The target is a putative U6 snRNA-associated Sm-like protein from Theileria annulata, modelled with this sequence: MENSSPSAYISSITRKPVLVKLNNGSDFTGTLASLDERMNLAMENTCEYLDGVLVKSYGDAFIRGNNGIFKLYINF

The starting binder is a nanobody, numbered sequentially along its chain: QVQLQESGGGLVQAGGSLRLSCAASGSTSSIFRMGWYRQAPGKLRELVAAIESDDSTEYADSVKGRFTISRDNAKNTVYLQMNSLKAEDTAVYYCNARAILGNKIVQYWGQGTQVTVSS

This is the structural model for those sequences.
Amino acid sequence: MENSSPSAYISSITRKPVLVKLNNGSDFTGTLASLDERMNLAMENTCEYLDGVLVKSYGDAFIRGNNGIFKLYINF
Amino acid sequence: QVQLQESGGGLVQAGGSLRLSCAASGSTSSIFRMGWYRQAPGKLRELVAAIESDDSTEYADSVKGRFTISRDNAKNTVYLQMNSLKAEDTAVYYCNARAILGNKIVQYWGQGTQVTVSS
Repeated sequence: MENSSPSAYISSITRKPVLVKLNNGSDFTGTLASLDERMNLAMENTCEYLDGVLVKSYGDAFIRGNNGIFKLYINF
Repeated sequence: QVQLQESGGGLVQAGGSLRLSCAASGSTSSIFRMGWYRQAPGKLRELVAAIESDDSTEYADSVKGRFTISRDNAKNTVYLQMNSLKAEDTAVYYCNARAILGNKIVQYWGQGTQVTVSS
């Protein structure tokens, strides 16, 4: 952790590749554009995978933060 | 690139046990999920068990309670402990890894190892 504040951590991971796993089994890959304190997530160059297979490509995507709807992976 | 090497397959009596191993080598740092699939003759390849980078696991309903997936401390080798084996478990078992390369998910497959359960 670069800093104890959430804002500094969020800034440190902006523009990094991320994997977002939804509860429904979809995986989204892309570049993190923003992540706010409510866990609303904006991504660029977003691709959706089901069972490891590409099913759709998006440009920019927005995933609304709710308790338990996704897991976010970074630092690949 | 990632290479996967399975071991541990063979012939076993119904009710018996086998332990499969899959060692990953190469560019393994971007792997976020490893697991096992199986394919019996004339059937589609199906998920058996998988383990994610956060250690969460997924199992097919047909193997729950009998099979356990785990991995080593370095997270480059996964194991499938198969207990209470049934004839229906006879198949070629394939190791699979999913990794992030760029902004894409890529999959890697092992060559497969035969498991044969005799009754």

Nothing here is measured in a laboratory: the structures and the effects of the mutations are all computed predictions.

Would I105H make the binder better? Probably not; it looks far worse, and the starting design remains the reference. In the binder's CDR3 loop, Ile105 rests against the target's Asp27, Thr29 and Tyr49, and its backbone hydrogen-bonds to Tyr49. With histidine there, no reliable binding position emerges. This strand surface seems to suit a branched hydrocarbon better than a polar ring.

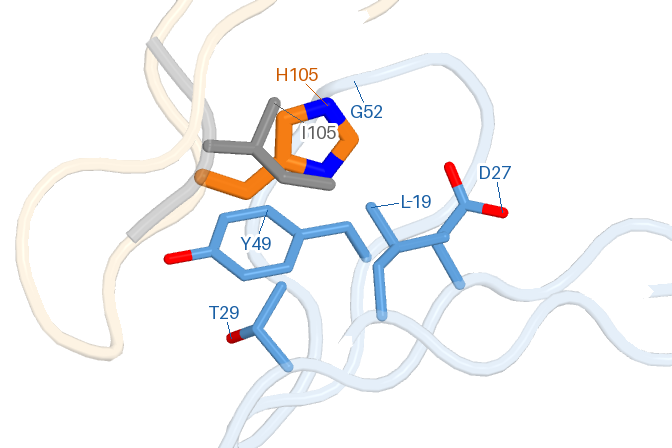
I105H, with the old side chain in gray, the new one in orange, and target residues including Asp27, Thr29 and Tyr49 in blue. These views use one predicted model apiece and draw its polar contacts as dashes; the description keeps to bonds found in a majority of the models.

Does R98M damage the interface? No, it likely benefits binding, and this mutant becomes the reference. Arg98 in CDR3 lies against the target's Asp51 and Gly52 and hydrogen-bonds to the Asp51 backbone. Methionine gives up that bond but keeps the packing, while the binder's framework residue Tyr37 gains a hydrogen bond to Asp51. A smaller, neutral side chain may let this target loop settle against the framework.

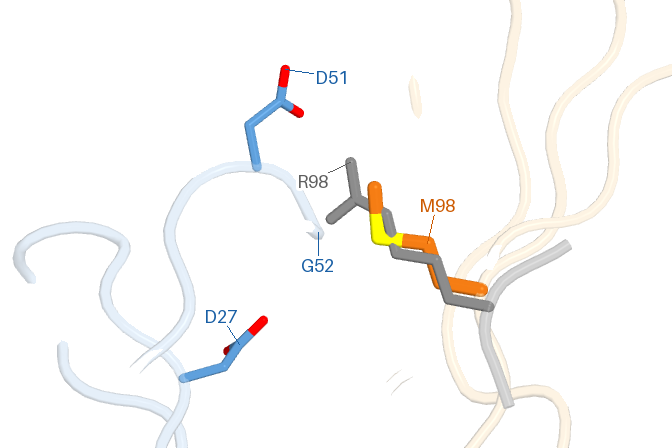
R98M beside the target's Asp51 and Gly52.

Does the F32T+E52R+I100A mutant hold on to the target more tightly? Seemingly not; its predicted grip loosens sharply, and it cannot be placed with confidence. In the reference, the binder's Phe32 (CDR1) and Ile100 (CDR3) cover target Leu19, with Ile100 also reaching target Phe76. Glu52 (CDR2) forms salt bridges with the target's Lys21 and Lys71. Shrinking two hydrophobic side chains and facing the lysines with a positive charge could each hurt, but their effects cannot be separated.

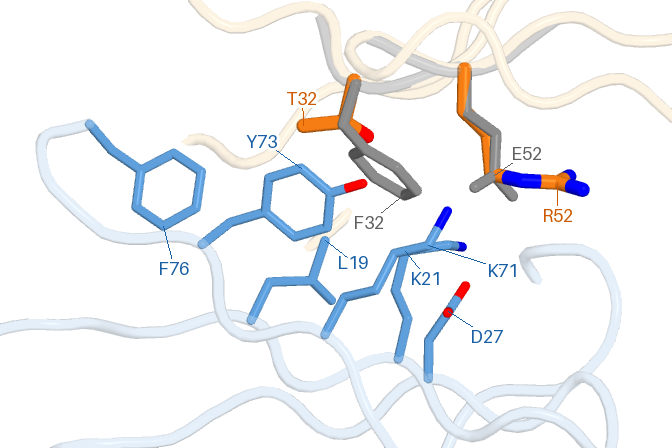
E52R and F32T, overlaid on the reference pose, near the target's Leu19, Lys21 and Lys71.

Were the binder to carry F32W, how would it fare? Likely better than the reference, so Trp32 is carried forward with Met98. The larger CDR1 ring keeps phenylalanine's contact with target Leu19 and extends to target Tyr73. The binder's Glu52 and Asp54 now also pack against Tyr73, and Glu52 hydrogen-bonds to it. This cluster apparently outweighs the packing that CDR3 loses at the target's Asp27, Gly30 and Asp51.

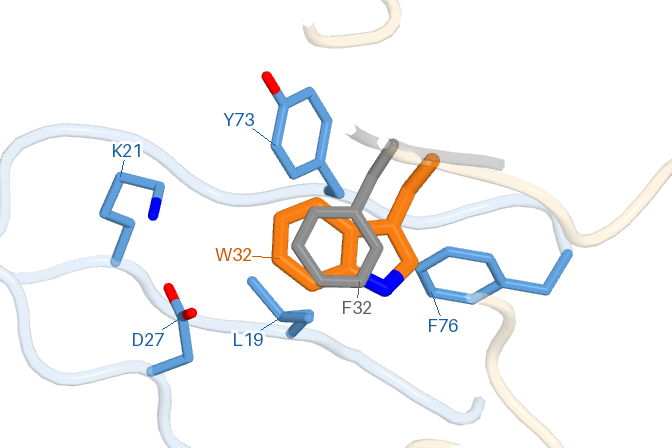
F32W with the target's Leu19 and Tyr73.

What impact does I100K have on binding strength? Predicted strength falls steeply. Lysine still reaches the target's Leu19 and Phe76, as isoleucine does, and adds Thr29. However, the binder shifts, and its Trp32 and Glu52 no longer pack against target Tyr73. A charged group is probably costly to accommodate on this hydrophobic patch.

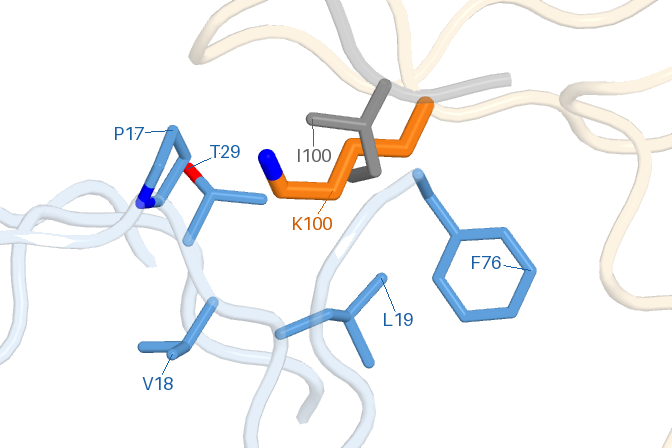
I100K among the target's Leu19, Thr29 and Phe76.

Would R33K+S53D+I105P improve the binder? Probably not; it looks much worse, with no dependable model of the complex. In the reference, Arg33 (CDR1) sits near the like-charged target Lys21, Ser53 (CDR2) grazes target Tyr73, and Ile105 lies on the target's Leu19, Thr29 and Tyr49. Proline has no backbone NH and could disrupt the hydrogen bond to Tyr49, although the other two mutations may contribute.

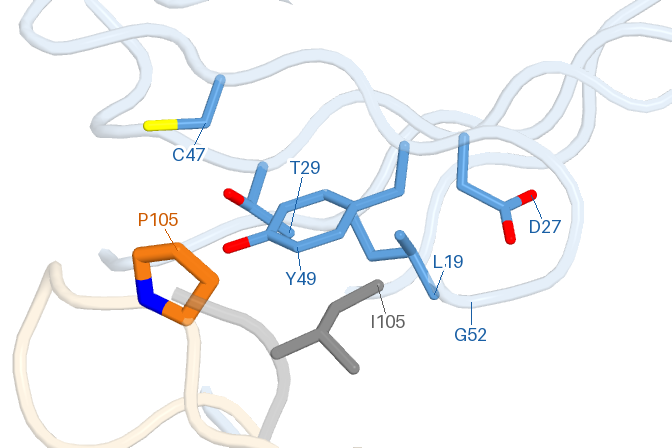
I105P near the target's Leu19, Thr29 and Tyr49.

Does E52Y harm the interface? Yes, binding likely suffers. Tyrosine lies against the target's Lys21 and Tyr73, but it lacks glutamate's salt bridges to Lys21 and Lys71 and its hydrogen bond to Tyr73. The binder's Trp32 also slips off Tyr73. A new salt bridge between binder Arg33 and target Asp51 does not make up the difference, which suggests that negative charge matters more than bulk at position 52.

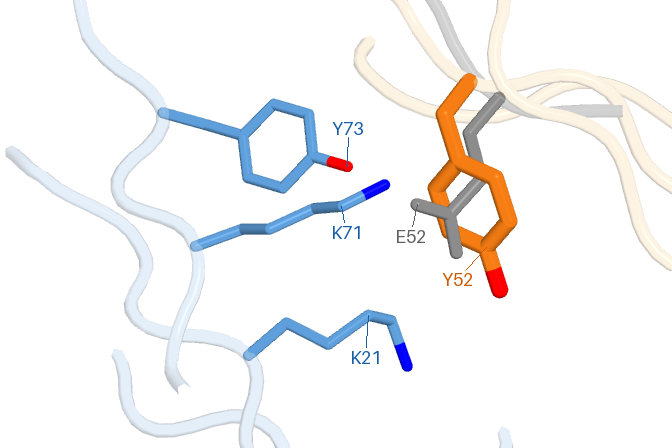
E52Y facing the target's Lys21, Lys71 and Tyr73.

Does the M98E mutant grip the target more firmly? Seemingly not; its predicted hold is far weaker. In the reference, the binder's Met98 rests on target Gly52, whereas the glutamate version finds no convincing fit. Repulsion from the neighbouring target Asp51 is a plausible cause, since both positive arginine and neutral methionine are accommodated here.

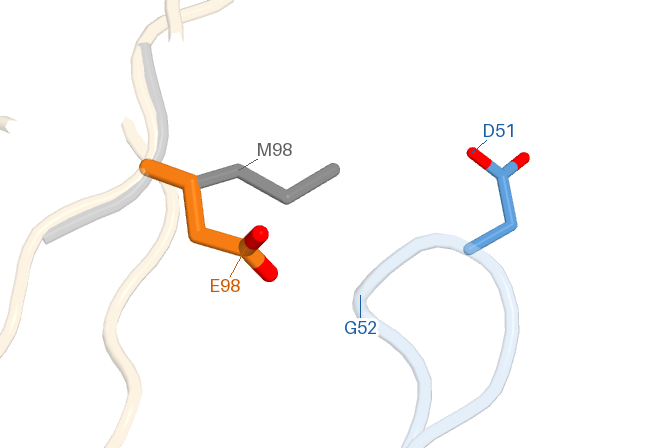
M98E, overlaid on the reference pose, beside the target's Asp51 and Gly52.

How would a binder carrying Q107L fare against the target? Likely far worse than the reference. Gln107 in CDR3 touches target Gly52 and hydrogen-bonds to its backbone. Leucine is similar in size, but its side chain cannot form that bond, and the binder's placement becomes uncertain. The exposed backbone of this target loop appears to need a polar partner.

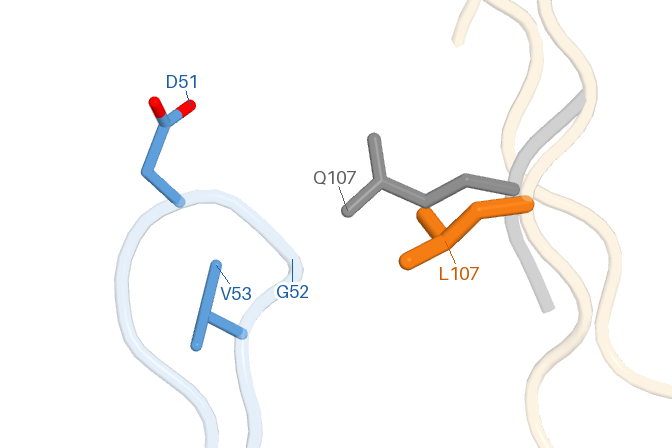
Q107L, overlaid on the reference pose, at the target's Asp51, Gly52 and Val53.

How does L101V+G102N+N103Y affect binding strength? Predicted strength increases, and all three CDR3 mutations join the reference. Tyr103 keeps the backbone hydrogen bond that Asn103 makes to target Thr29. It trades contacts with target Asn45 for packing on the target's Lys16, Pro17 and Thr31 and a hydrogen bond to the Arg15 backbone. Binder position 101 has no lasting contact before or after, and position 102 loses only a faint touch on Pro17. The broad tyrosine ring offers a possible explanation, but these mutations arrive together, so the gain belongs to the set.

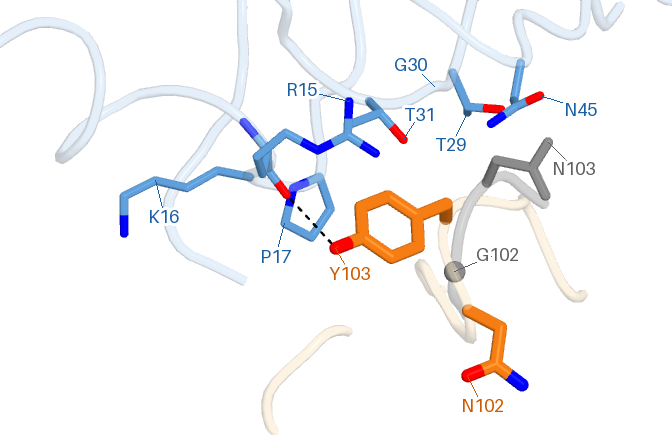
N103Y and G102N near the target's Arg15, Lys16, Pro17 and Thr31.

Would I105S make a better binder? Probably not; it looks far worse. Serine is too small and polar to reproduce isoleucine's packing across the target's Leu19, Thr29 and Tyr49, and no trustworthy pose results. Both serine and histidine could in principle keep the backbone hydrogen bond, so their poor showing points to the hydrophobic side chain itself.

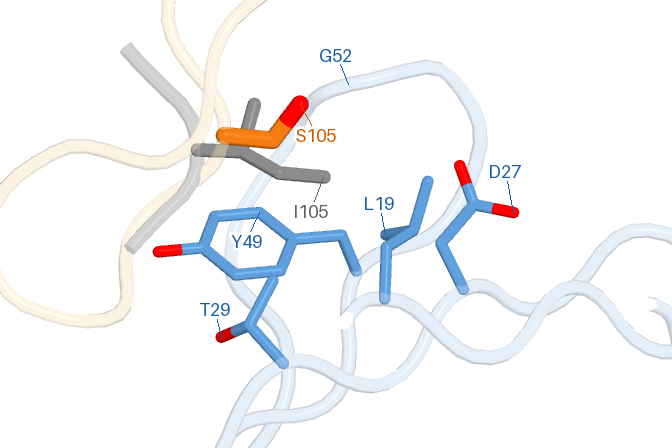
I105S with the target's Leu19, Thr29 and Tyr49.

Is the interface damaged by W32F+M98R+Y103N? Yes, binding likely suffers greatly when these three positions return to their starting residues. Phe32 loses target Tyr73, and Asn103 loses the target's Arg15, Lys16 and Thr31. Arg98 regains its bond to the backbone of target Asp51, but the binder's Tyr37 lets go of that residue. The losses are spread over the interface and cannot be assigned to one mutation.

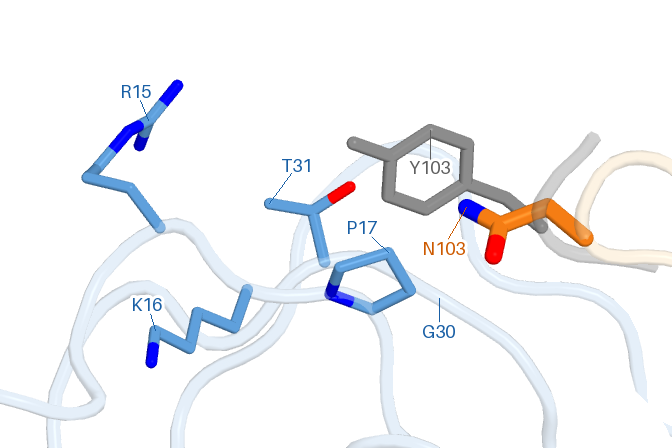
Y103N beside the target's Arg15, Lys16, Pro17 and Thr31.

Does the S53V+D54W+I105H mutant hold the target more tightly? Seemingly not; its modelled grip is much looser, and its position is unresolved. The binder's Ser53 only brushes target Tyr73, but its CDR2 neighbour Asp54 hydrogen-bonds to that tyrosine and forms a salt bridge with target Lys71. Tryptophan removes the charge needed for that bridge. I105H is already very harmful alone in the starting design, so the cost of the CDR2 mutations remains unknown.

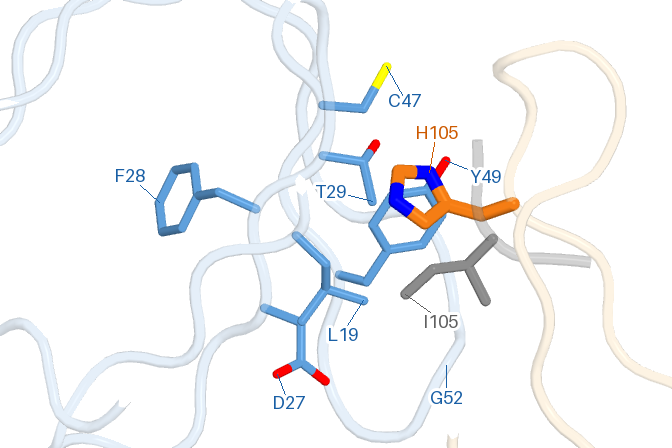
I105H, overlaid on the reference pose, near the target's Leu19, Thr29 and Tyr49.

Were the binder to carry W32F alone, how would it compare? Likely far worse than the reference. Phenylalanine keeps target Leu19 but falls short of target Tyr73, and the binder's Asp54 stops packing on that tyrosine too. Farther away, binder Ser30 leaves target Phe76, and binder Tyr103 loses its bond to target Arg15. The larger tryptophan ring seems to help seat the whole interface.

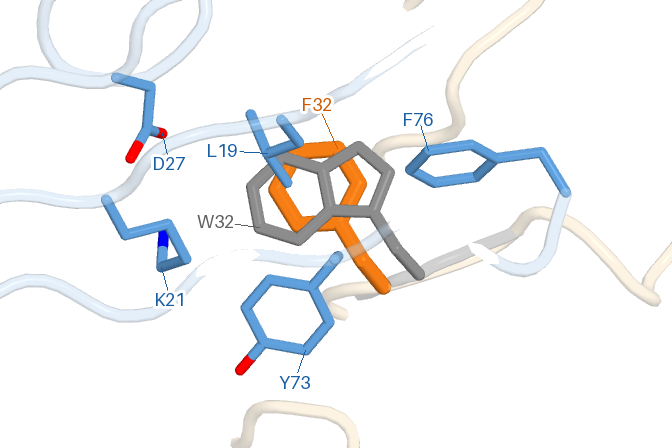
W32F among the target's Leu19, Tyr73 and Phe76.

What does S30D+S53N+I105T do to binding strength? Computed strength drops heavily, and no clear binding arrangement remains. In the reference, Ser30 (CDR1) rests on target Phe76, while Ser53 has little contact. Threonine keeps isoleucine's branching at position 105 but offers less hydrocarbon to the target's Leu19, Thr29 and Tyr49. That fits the earlier losses at this position, though a new charge beside Phe76 could also be responsible.

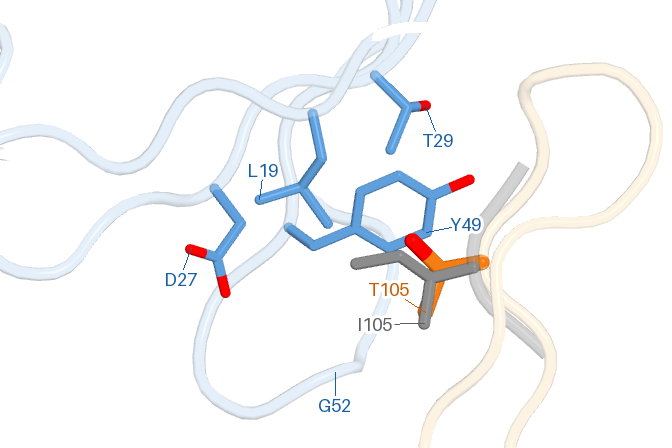
I105T, overlaid on the reference pose, with the target's Leu19, Thr29 and Tyr49.

Would the binder be better with S56N? Probably not; it looks worse. Ser56 in CDR2 hydrogen-bonds to target Lys71, whereas asparagine merely leans against it. The binder's Trp32 also loses target Tyr73, and its Tyr103 loses the target's Arg15 and Lys16. Polarity alone seems insufficient, perhaps because the short serine puts its hydroxyl at a suitable distance.

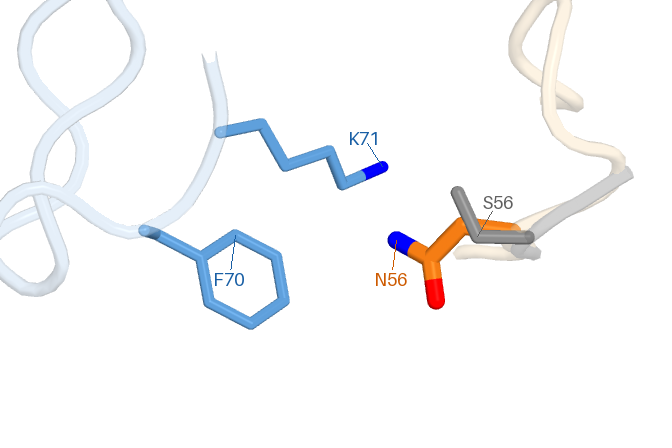
S56N next to the target's Phe70 and Lys71.

Does S56V damage the interface? Yes, binding likely weakens. Valine has no hydroxyl and makes only glancing contact with target Lys71. The binder's Trp32 and Asp54 both lose their packing on target Tyr73, although Trp32 picks up target Phe76. Valine and asparagine each give up the hydrogen bond to Lys71, which supports its importance.

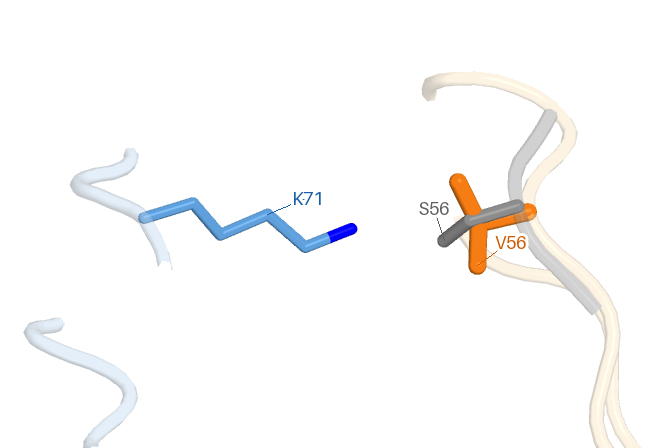
S56V beside the target's Lys71.

Does the D54P+I100L+K104Y mutant cling more tightly to the target? Seemingly not; its predicted grip is far weaker, with no credible pose. Proline removes the carboxylate that binder Asp54 presents to the target's Lys71 and Tyr73, and leucine reshapes the side chain lying on the target's Leu19 and Phe76. Lys104 in CDR3 only skims the target's Thr29, Cys47 and Tyr49. This mutant alone cannot show which change matters most.

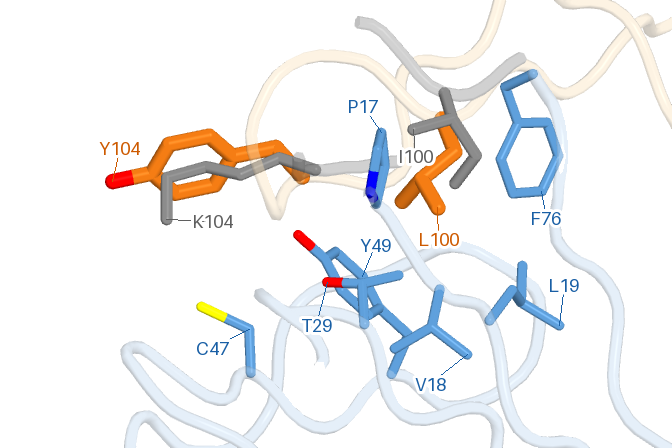
I100L and K104Y, overlaid on the reference pose, near the target's Leu19, Thr29, Tyr49 and Phe76.

How would the binder fare with only K104Y? Likely far worse than the reference, which stays unchanged. Although binder Lys104 scarcely meets the target's Thr29, Cys47 and Tyr49, replacing it with tyrosine is enough to leave the complex without a reliable structure. The contacts do not explain so large an effect. A residue with little contact is not necessarily free to change.

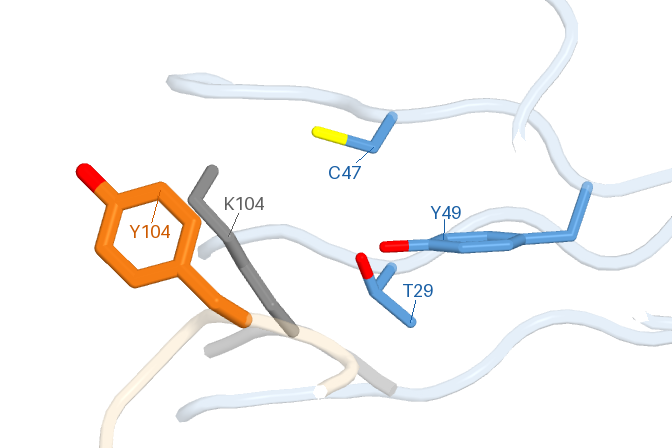
K104Y, overlaid on the reference pose, by the target's Thr29, Cys47 and Tyr49.

The best design overall carries F32W+R98M+L101V+G102N+N103Y. It is predicted to be far better than the starting binder, with a confidently modelled interface, and has this sequence: QVQLQESGGGLVQAGGSLRLSCAASGSTSSIWRMGWYRQAPGKLRELVAAIESDDSTEYADSVKGRFTISRDNAKNTVYLQMNSLKAEDTAVYYCNAMAIVNYKIVQYWGQGTQVTVSS

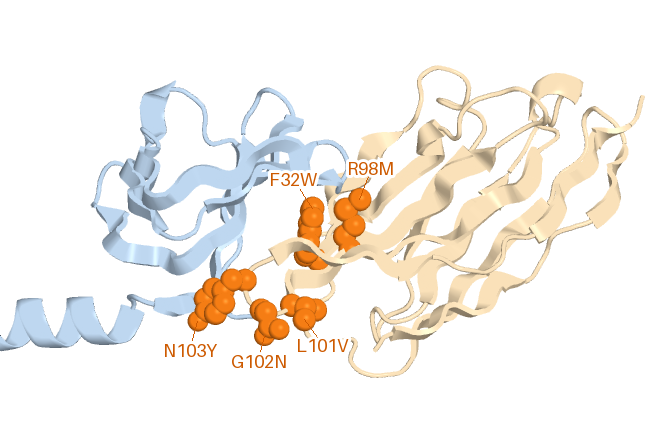
The whole final complex, with the target in pale blue, the binder in pale orange and the side chains that differ from the start as orange spheres.

The predictions favor a binder that covers the target's strand surface with hydrophobic side chains. Tryptophan at binder position 32 spans the target's Leu19 and Tyr73, and isoleucine at 100 covers Leu19 and Phe76. Isoleucine at 105 lies across the target's Leu19, Thr29 and Tyr49. Tyrosine at 103, favored together with Val101 and Asn102, extends the interface to the target's Arg15, Lys16, Pro17 and Thr31.

Around this core, the predictions favor closely matched polar partners. The binder's acidic Glu52 and Asp54 engage the target patch formed by Lys21, Lys71 and Tyr73, helped by the small hydroxyl side chain of Ser56. At the target's Asp51–Gly52 loop, they favor a neutral methionine at binder position 98, with hydrogen bonds from the binder's Tyr37 and Gln107.

The binder changes to avoid, by the same predictions, are a polar residue at 105, lysine at 100, a smaller ring at 32, an acid at 98, and loss of the charge at 52 or of the hydrogen bonds at 56 and 107. Lys104 is also best retained, despite its slight contact with the target.